# A minibinder against the SH2 domain of SH2 domain containing 1B

An arginine, the one SH2 domains use to hold phosphotyrosine, marks our site on the target, SH2 domain containing 1B from Laurasiatheria. Nearby run strands rich in aromatic residues, flanked by loops.

Here is the target: MDLPYYHGPLSKRACEKLLLQDGADGSFLLRDSESVPGALCLCVSFKDFVYTYRIFREKNGYHVQTVEGVQKQLFPNLERLISKFRKPNQGLVVALQKPVARRSPCPSGGRLGLEPDDDYENDSSDYVKVLP

And here is the starting minibinder, 80 residues long: PPPGEPIPDATWARHQDMAVRLMRLIKALRGARGARARRLARRVRRAARRLKRYARRHGFLYFPQLDDADALVRDVEEDQ

Predicted complex (target, then binder):
């Protein structure tokens, strides 16, 4: 999956930390579901909580889990699903606003290559707070 | 409302208030013991039931934290 806001097997706790770090409503990302293999989770921040919506993959598209008795909508791809829910009043707790990209590569942080997690902070600027 | 139409603003705002209330109650319940936990569990159960009915009536999507609420309430009620 090649969407910049798809984070793969990101844990629920890590997702909440990412989505709540700037205090904005409507920050969102996609991750793998921990509880339903093959499903995705659309996670969105609202008023200091993260709301999670389960997305099921089918041969011909995607749908979001609904309450029993509510009609499902099938989307041909994730981009169209996300585009619908960026509009207000579409059935999420809040409209999707800012996609949170997967952890930025080192160039955007001013450091090159993979950094081991260490206690030393030798370089250059306050961008360290965006990484771990 | 008909499929594909936006949810009315007032209905959406009500759902937002109910969701935030539920999530705050769940957080409070996780930090509570004894009689406070029992009181909060009753509030969580009522809030979750109301939110589920409201979502079904108005076409809001399901979020799995509602299952977490049910599990927490069950744990407290079985401890009485």
């Amino acid at each position: 999956m090649d969407l910049p806001y798809y984070h793969g097997p990101l844990s629920k706790r890590a997702c909440e930390k990412l989505l709540l770090q700037d205090g904005a409503d409507g920050s969102f990302l996609l991750r793998d579901s921990e509880s339903v293999p093959g499903a995705l989770c659309l996670c969105v921040s609202f008023k200091d909580f993260v709301y999670t919506y389960r997305i099921f993959r089918e041969k011909n598209g995607y749908h979001v889990q609904t309450v029993e008795g509510v009609q499902k909508q099938l989307f041909p791809n994730l981009e169209r699903l996300i585009s619908k829910f960026r509009k207000p009043n579409q059935g999420l707790v809040v409209a999707l606003q800012k996609p949170v990209a997967r952890r930025s590569p080192c160039p955007s942080g001013g450091r090159l290559g993979l950094e081991p997690d260490d206690d030393y902070e030798n370089d250059s600027s306050d961008y360290v707070k965006v990484l771990p | 409302p008909p499929p594909g139409e936006p949810i009315p603003d007032a209905t959406w705002a009500r759902h937002q208030d109910m969701a935030v209330r539920l999530m705050r109650l769940i957080k409070a319940l996780r930090g509570a013991r004894g009689a406070r936990a029992r009181r909060l569990a009753r509030r969580v159960r009522r809030a979750a039931r109301r939110l589920k009915r409201y979502a079904r009536r108005h076409g809001f999507l399901y979020f799995p934290q509602l299952d977490d609420a049910d599990a927490l309430v069950r744990d407290v009620e079985e401890d009485q």

Every structure and effect on binding here comes from a prediction model, so take them as presumably sensible estimates rather than measurements. We compare each design with the parent, the best design so far.

## The central loop and its flanking helices

We begin with Tyr62→Ile + Phe63→Ile, and predicted affinity is about unchanged. In the binder's central loop, Ile62 still lies along the target's Gln65, Thr66 and Val67, and Ile63 still meets its Tyr51 and Tyr53. Aliphatic side chains apparently cover these surfaces adequately. As with any tie, we keep the parent.

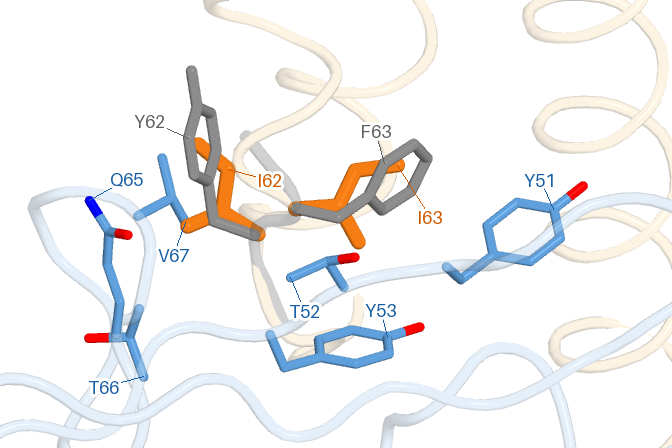
Tyr62→Ile + Phe63→Ile near target Tyr51, Tyr53 and Gln65 to Val67, with old side chains gray, new ones orange and target residues blue. These views use one predicted model apiece and draw its polar contacts as dashes; the discussion ignores those that don't recur across predictions.

With Gln65→Ile, predicted affinity is higher, and this design becomes the parent. In the binder's third helix, glutamine hydrogen-bonds to the backbone of target Val50, whereas isoleucine only grazes target Lys12. That hardly explains a gain. Elsewhere, binder Pro3 and Lys52 now reach target Gln71 and Val67, which may help, although binder Arg30 approaches the like-charged target Lys12.

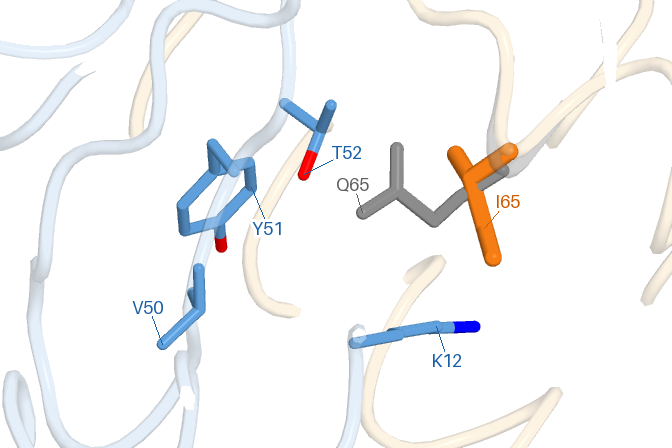
Gln65→Ile beside target Lys12, Val50, Tyr51 and Thr52.

Lys52→Glu is predicted to be tolerated, with no gain. The lysine, in the second helix, leans on target Val67, and glutamate scarcely reaches it. Neither that contact nor the positive charge seems important.

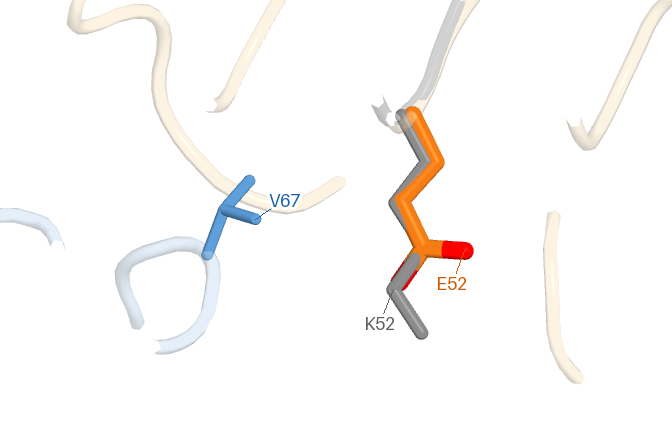
Lys52→Glu next to target Val67.

Phe60→Met comes out level by the score. Either side chain rests against target Gly91, so a flexible thioether seems able to replace the ring at this loop position.

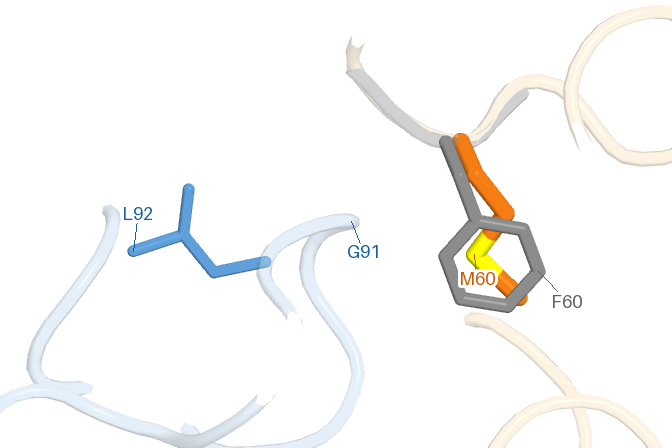
Phe60→Met with target Gly91 and Leu92.

## The target's loops around Asn89 and Val67

Ile7→Tyr leaves the design about as likely to bind, by the model. Isoleucine, in the binder's opening loop, sits against target Asn89 and hydrogen-bonds to it through the main chain. Tyrosine finds no lasting contact, and binder Lys52 leaves target Val67. The contacts don't explain why these losses cost so little.

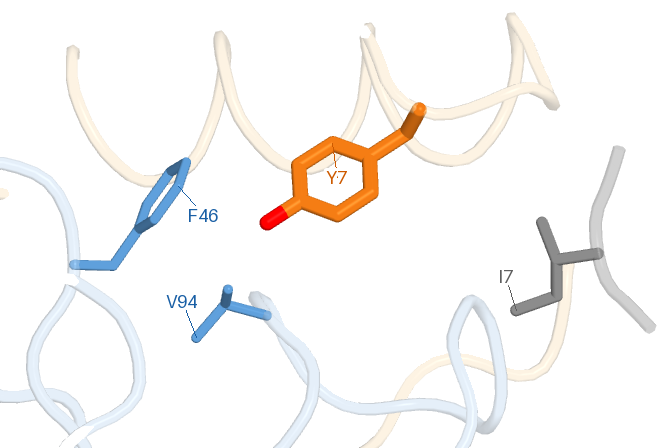
Ile7→Tyr with target Phe46 and Val94, the old binder laid onto the new pose.

For Asp9→Arg, predicted affinity holds steady. The aspartate in the first helix hydrogen-bonds to target Asn89, while arginine merely brushes it, which suggests that this bond is dispensable.

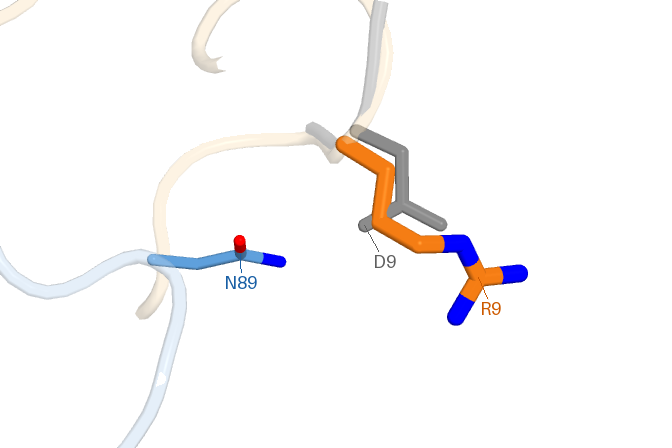
Asp9→Arg beside target Asn89.

Trp12→Met + Tyr62→Asn ties with the parent by the score. Tryptophan, in the first helix, spreads over target Pro88, Asn89, Val93 and Val94 and hydrogen-bonds to the Leu92 backbone. Methionine keeps only the contact with Asn89. Binder Asn62 retains a backbone bond to target Gln65 and touches Thr66 and Val67. Binder His15 settles onto target Val93, perhaps compensating, while binder Lys52 loses target Val67.

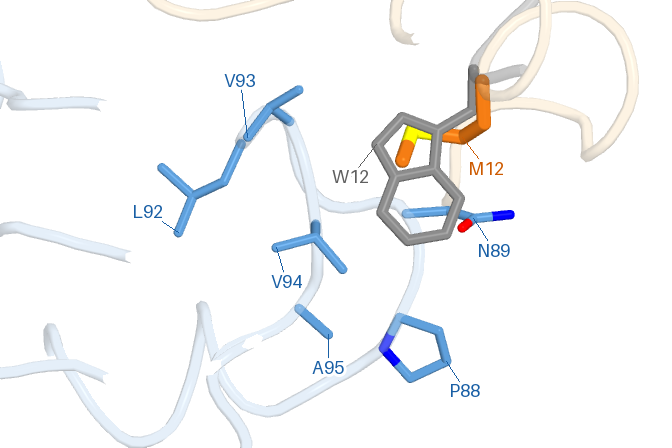
Trp12→Met among target Pro88, Asn89 and Leu92 to Ala95.

Ile7→His + His15→Trp is predicted to be damaging, so the parent stays. His7 keeps the main-chain bonds to target Asn89 but leans on Gln90 instead. In the first helix, His15 only skims target Val93, whereas tryptophan presses against Gly91, Leu92 and Val93. The bulky ring may crowd this target loop, but we cannot assign the loss to either mutation alone.

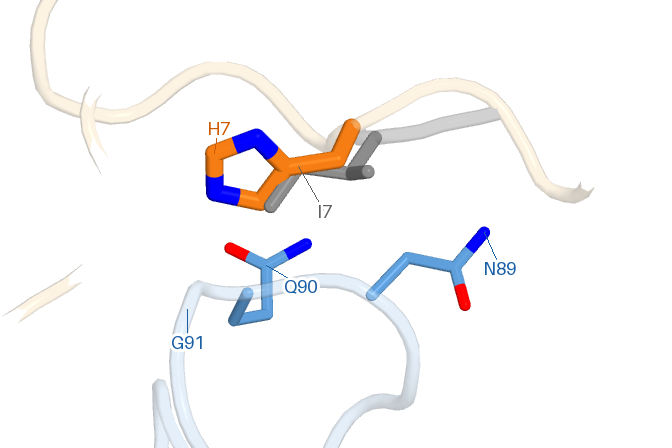
Ile7→His with target Asn89, Gln90 and Gly91.

Arg56→Leu makes little difference to predicted affinity. From the second helix, arginine reaches target Val67 and Val70 and hydrogen-bonds to the Glu68 backbone. Leucine touches only Val67, so the longer reach appears optional.

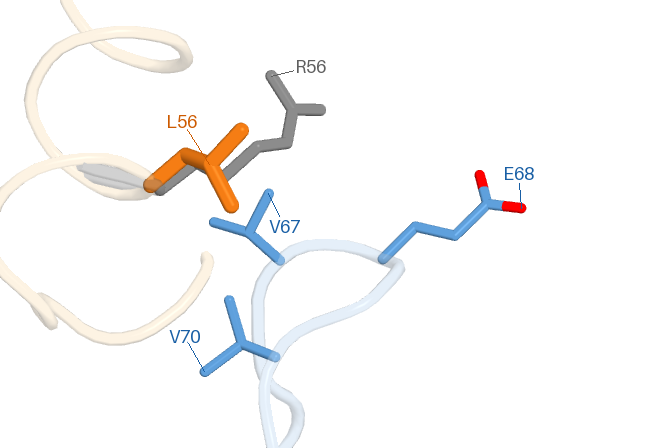
Arg56→Leu near target Val67, Glu68 and Val70.

Trp12→Gln is predicted to be advantageous, and we carry it forward. Glutamine gives up the ring's contacts with target Pro88 and Val94 but stays against Asn89, and it hydrogen-bonds to the backbone of Val93 as well as Leu92. An amide can both donate and accept hydrogen bonds, which probably suits this exposed main chain better than a large ring does.

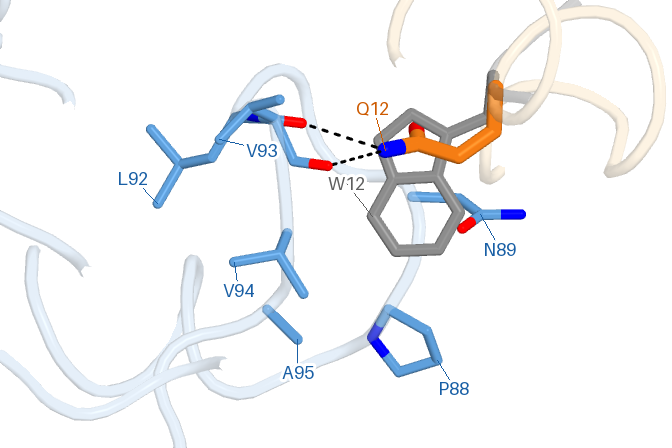
Trp12→Gln among target Pro88, Asn89 and Leu92 to Ala95.

Ile7→Val is neutral by the score. Valine, a carbon shorter, preserves both the packing and the main-chain bonds with target Asn89.

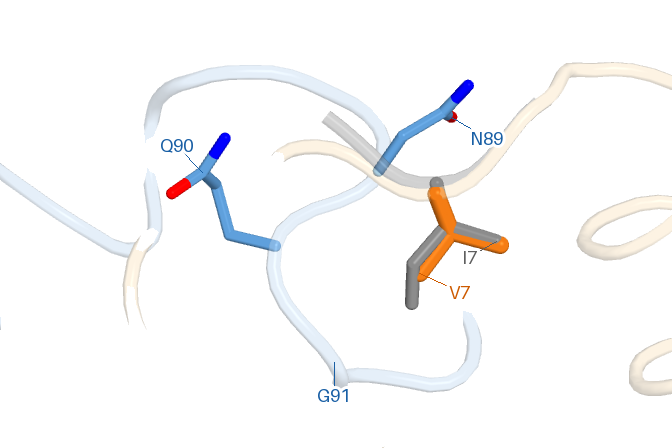
Ile7→Val with target Asn89, Gln90 and Gly91.

With Tyr62→Leu, the design is no more or less likely to bind, by the model. Leucine keeps the backbone bond to target Gln65 and covers the same stretch through Val67. As with isoleucine and asparagine here, the aromatic ring seems unnecessary.

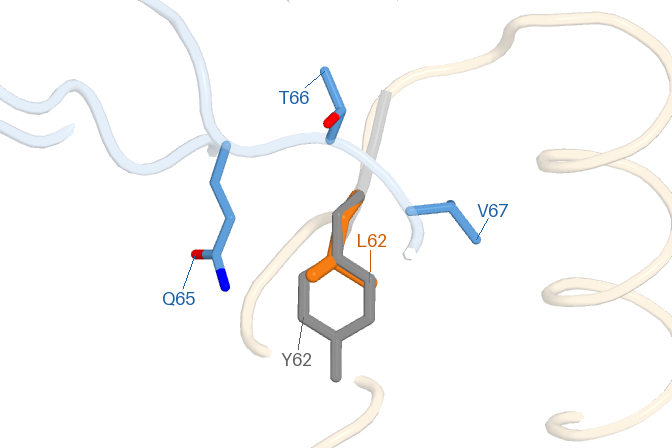
Tyr62→Leu along target Gln65, Thr66 and Val67.

His15→Ile leaves predicted affinity where it is. The faint contact with target Val93 disappears. Farther off, binder Pro64 gains target Thr52 and Tyr53, and binder Asp67 pairs with target Arg54, while binder Arg56 and Phe63 lose target Val70 and Tyr53, respectively. These shifts may cancel.

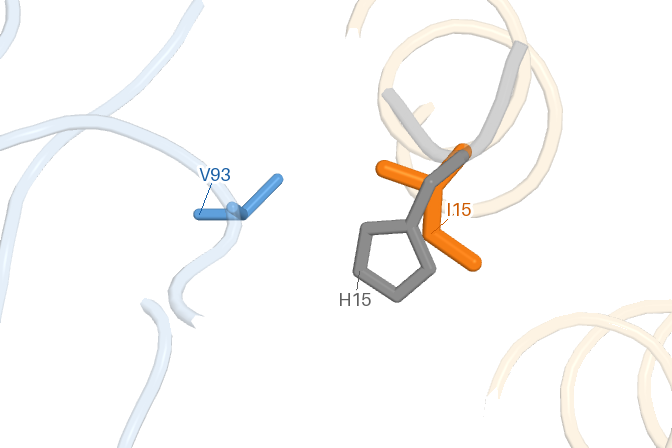
His15→Ile next to target Val93.

## The target's central strand and its surroundings

Pro64→Glu + Ile65→Gln is superior by the score and becomes the parent. Proline, in the third helix, simply rests on target Arg54. Glutamate adds a salt bridge to that arginine, lies against target Thr52 and bonds to it backbone to backbone, plausibly using the amide hydrogen that proline lacks.

Where binder Ile65 has no stable partner, the restored glutamine hydrogen-bonds to the backbones of target Val50 and Thr52 and to the Thr52 side chain. Binder Asp67 also pairs with target Arg54, while binder Val20 loses a backbone bond to target Tyr51. The new polar network probably explains the gain, though the two mutations arrive together.

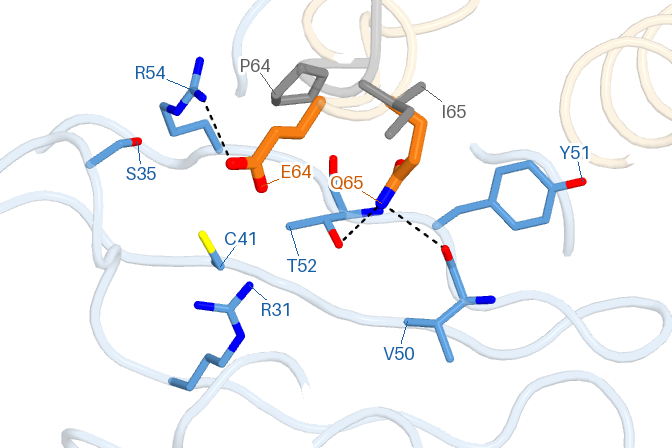
Pro64→Glu + Ile65→Gln with target Arg31, Val50, Thr52 and Arg54.

Ala19→Ser + Leu61→Ala is predicted to be tolerated, without benefit. Serine, in the first helix, meets target Tyr51 just as alanine does. In the central loop, Ala61 loses leucine's contacts with target Val64 and Phe85 but keeps Tyr53 and the backbone bond to Gly91. Filling that hydrophobic patch may matter less than we would expect.

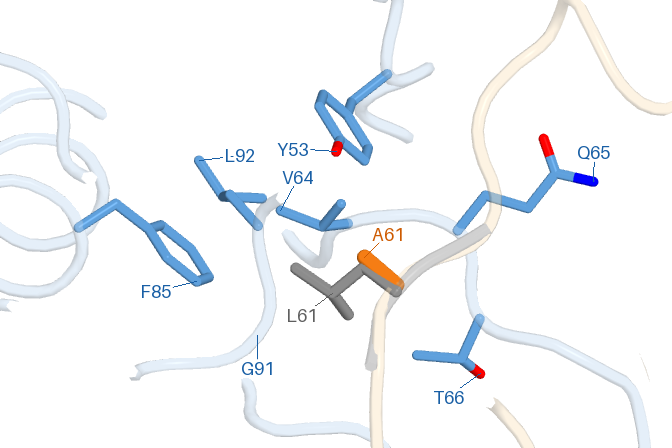
Leu61→Ala among target Tyr53, Val64, Phe85 and Gly91.

After Gln12→Ser, predicted affinity is much the same. Serine trades the bonds to the target's Leu92 and Val93 backbone for one to Asn89, and binder His15 moves against target Val93. A smaller polar residue apparently finds an equivalent arrangement.

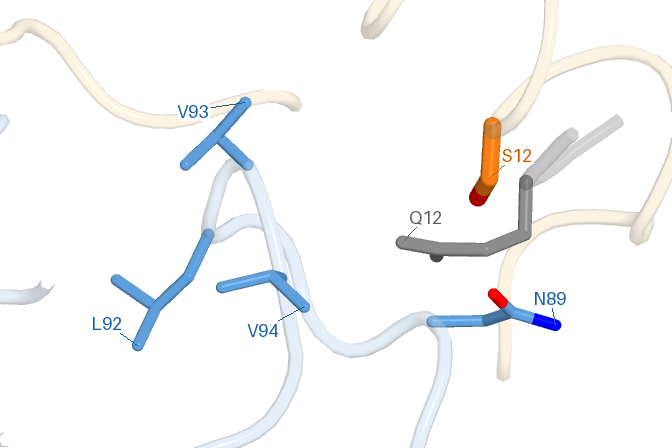
Gln12→Ser with target Asn89, Leu92, Val93 and Val94.

Asp68→Glu matches the parent by the score. The aspartate in the third helix forms a salt bridge with target Lys12, which the longer glutamate hardly touches. That bridge seems to contribute little.

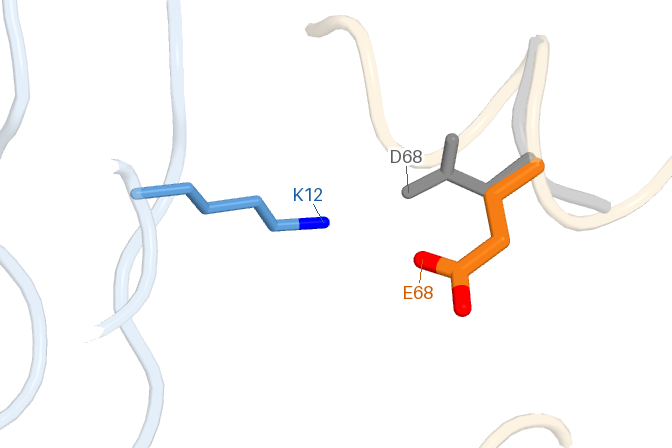
Asp68→Glu beside target Lys12.

Phe63→Leu + Gln65→Ile is about as likely to bind as the parent, by the model. Leucine keeps the contacts with target Tyr51 and Tyr53. Isoleucine forfeits the bonds to target Val50 and Thr52, while binder Lys52 regains target Val67. Those bonds thus look dispensable, which hints that Glu64 matters more in the earlier pair, although no design isolates it.

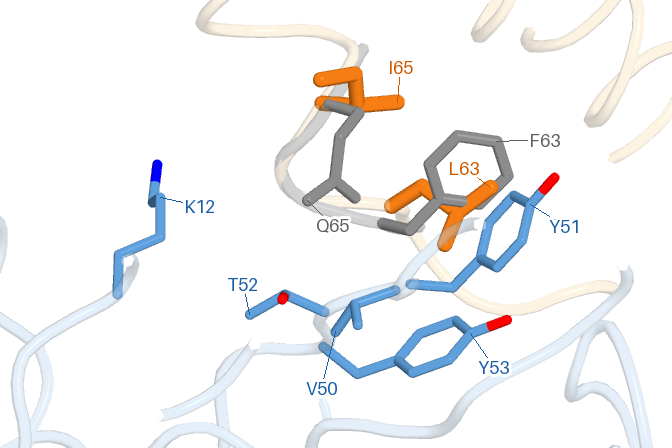
Phe63→Leu + Gln65→Ile near target Lys12 and Val50 to Tyr53.

## The whole interface

The best design overall carries Trp12→Gln + Pro64→Glu, with binder position 65 back at its original glutamine. Its predicted affinity is far higher than that of the start, and the model is confident of its interface.

Here is its sequence: PPPGEPIPDATQARHQDMAVRLMRLIKALRGARGARARRLARRVRRAARRLKRYARRHGFLYFEQLDDADALVRDVEEDQ

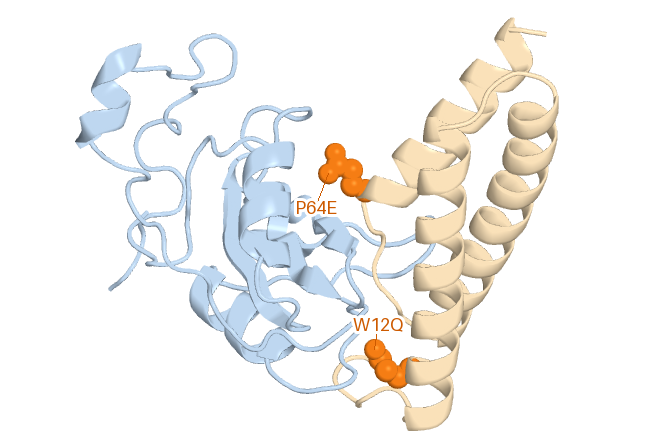
The final complex, with the target pale blue, the binder pale orange and the side chains from Trp12→Gln + Pro64→Glu as orange spheres.

So what does this target want? The predictions favor polar partners for its exposed main chain. At binder position 12, that means glutamine or serine facing the target loop from Asn89 to Val93. In the third helix, they favor glutamate at 64, tested alongside Gln65, bonding to target Thr52 and joining binder Asp67 around target Arg54. Position 65 itself shows no consistent preference between glutamine and isoleucine.

Between these regions, binder positions 61 and 62 make backbone bonds to target Gly91 and Gln65 and accept smaller side chains. Position 63 covers target Tyr51 and Tyr53 with any of the hydrophobic residues tried. Binder Gln16, Val20, Met23 and Arg24 lie over the target's Phe46, Phe49 and Tyr51 patch, but their preferences remain untested.

The predictions argue against tryptophan at binder position 12, against combining His7 with Trp15 and, more tentatively, against proline at 64. In these designs, touching more of the target does not by itself raise predicted affinity.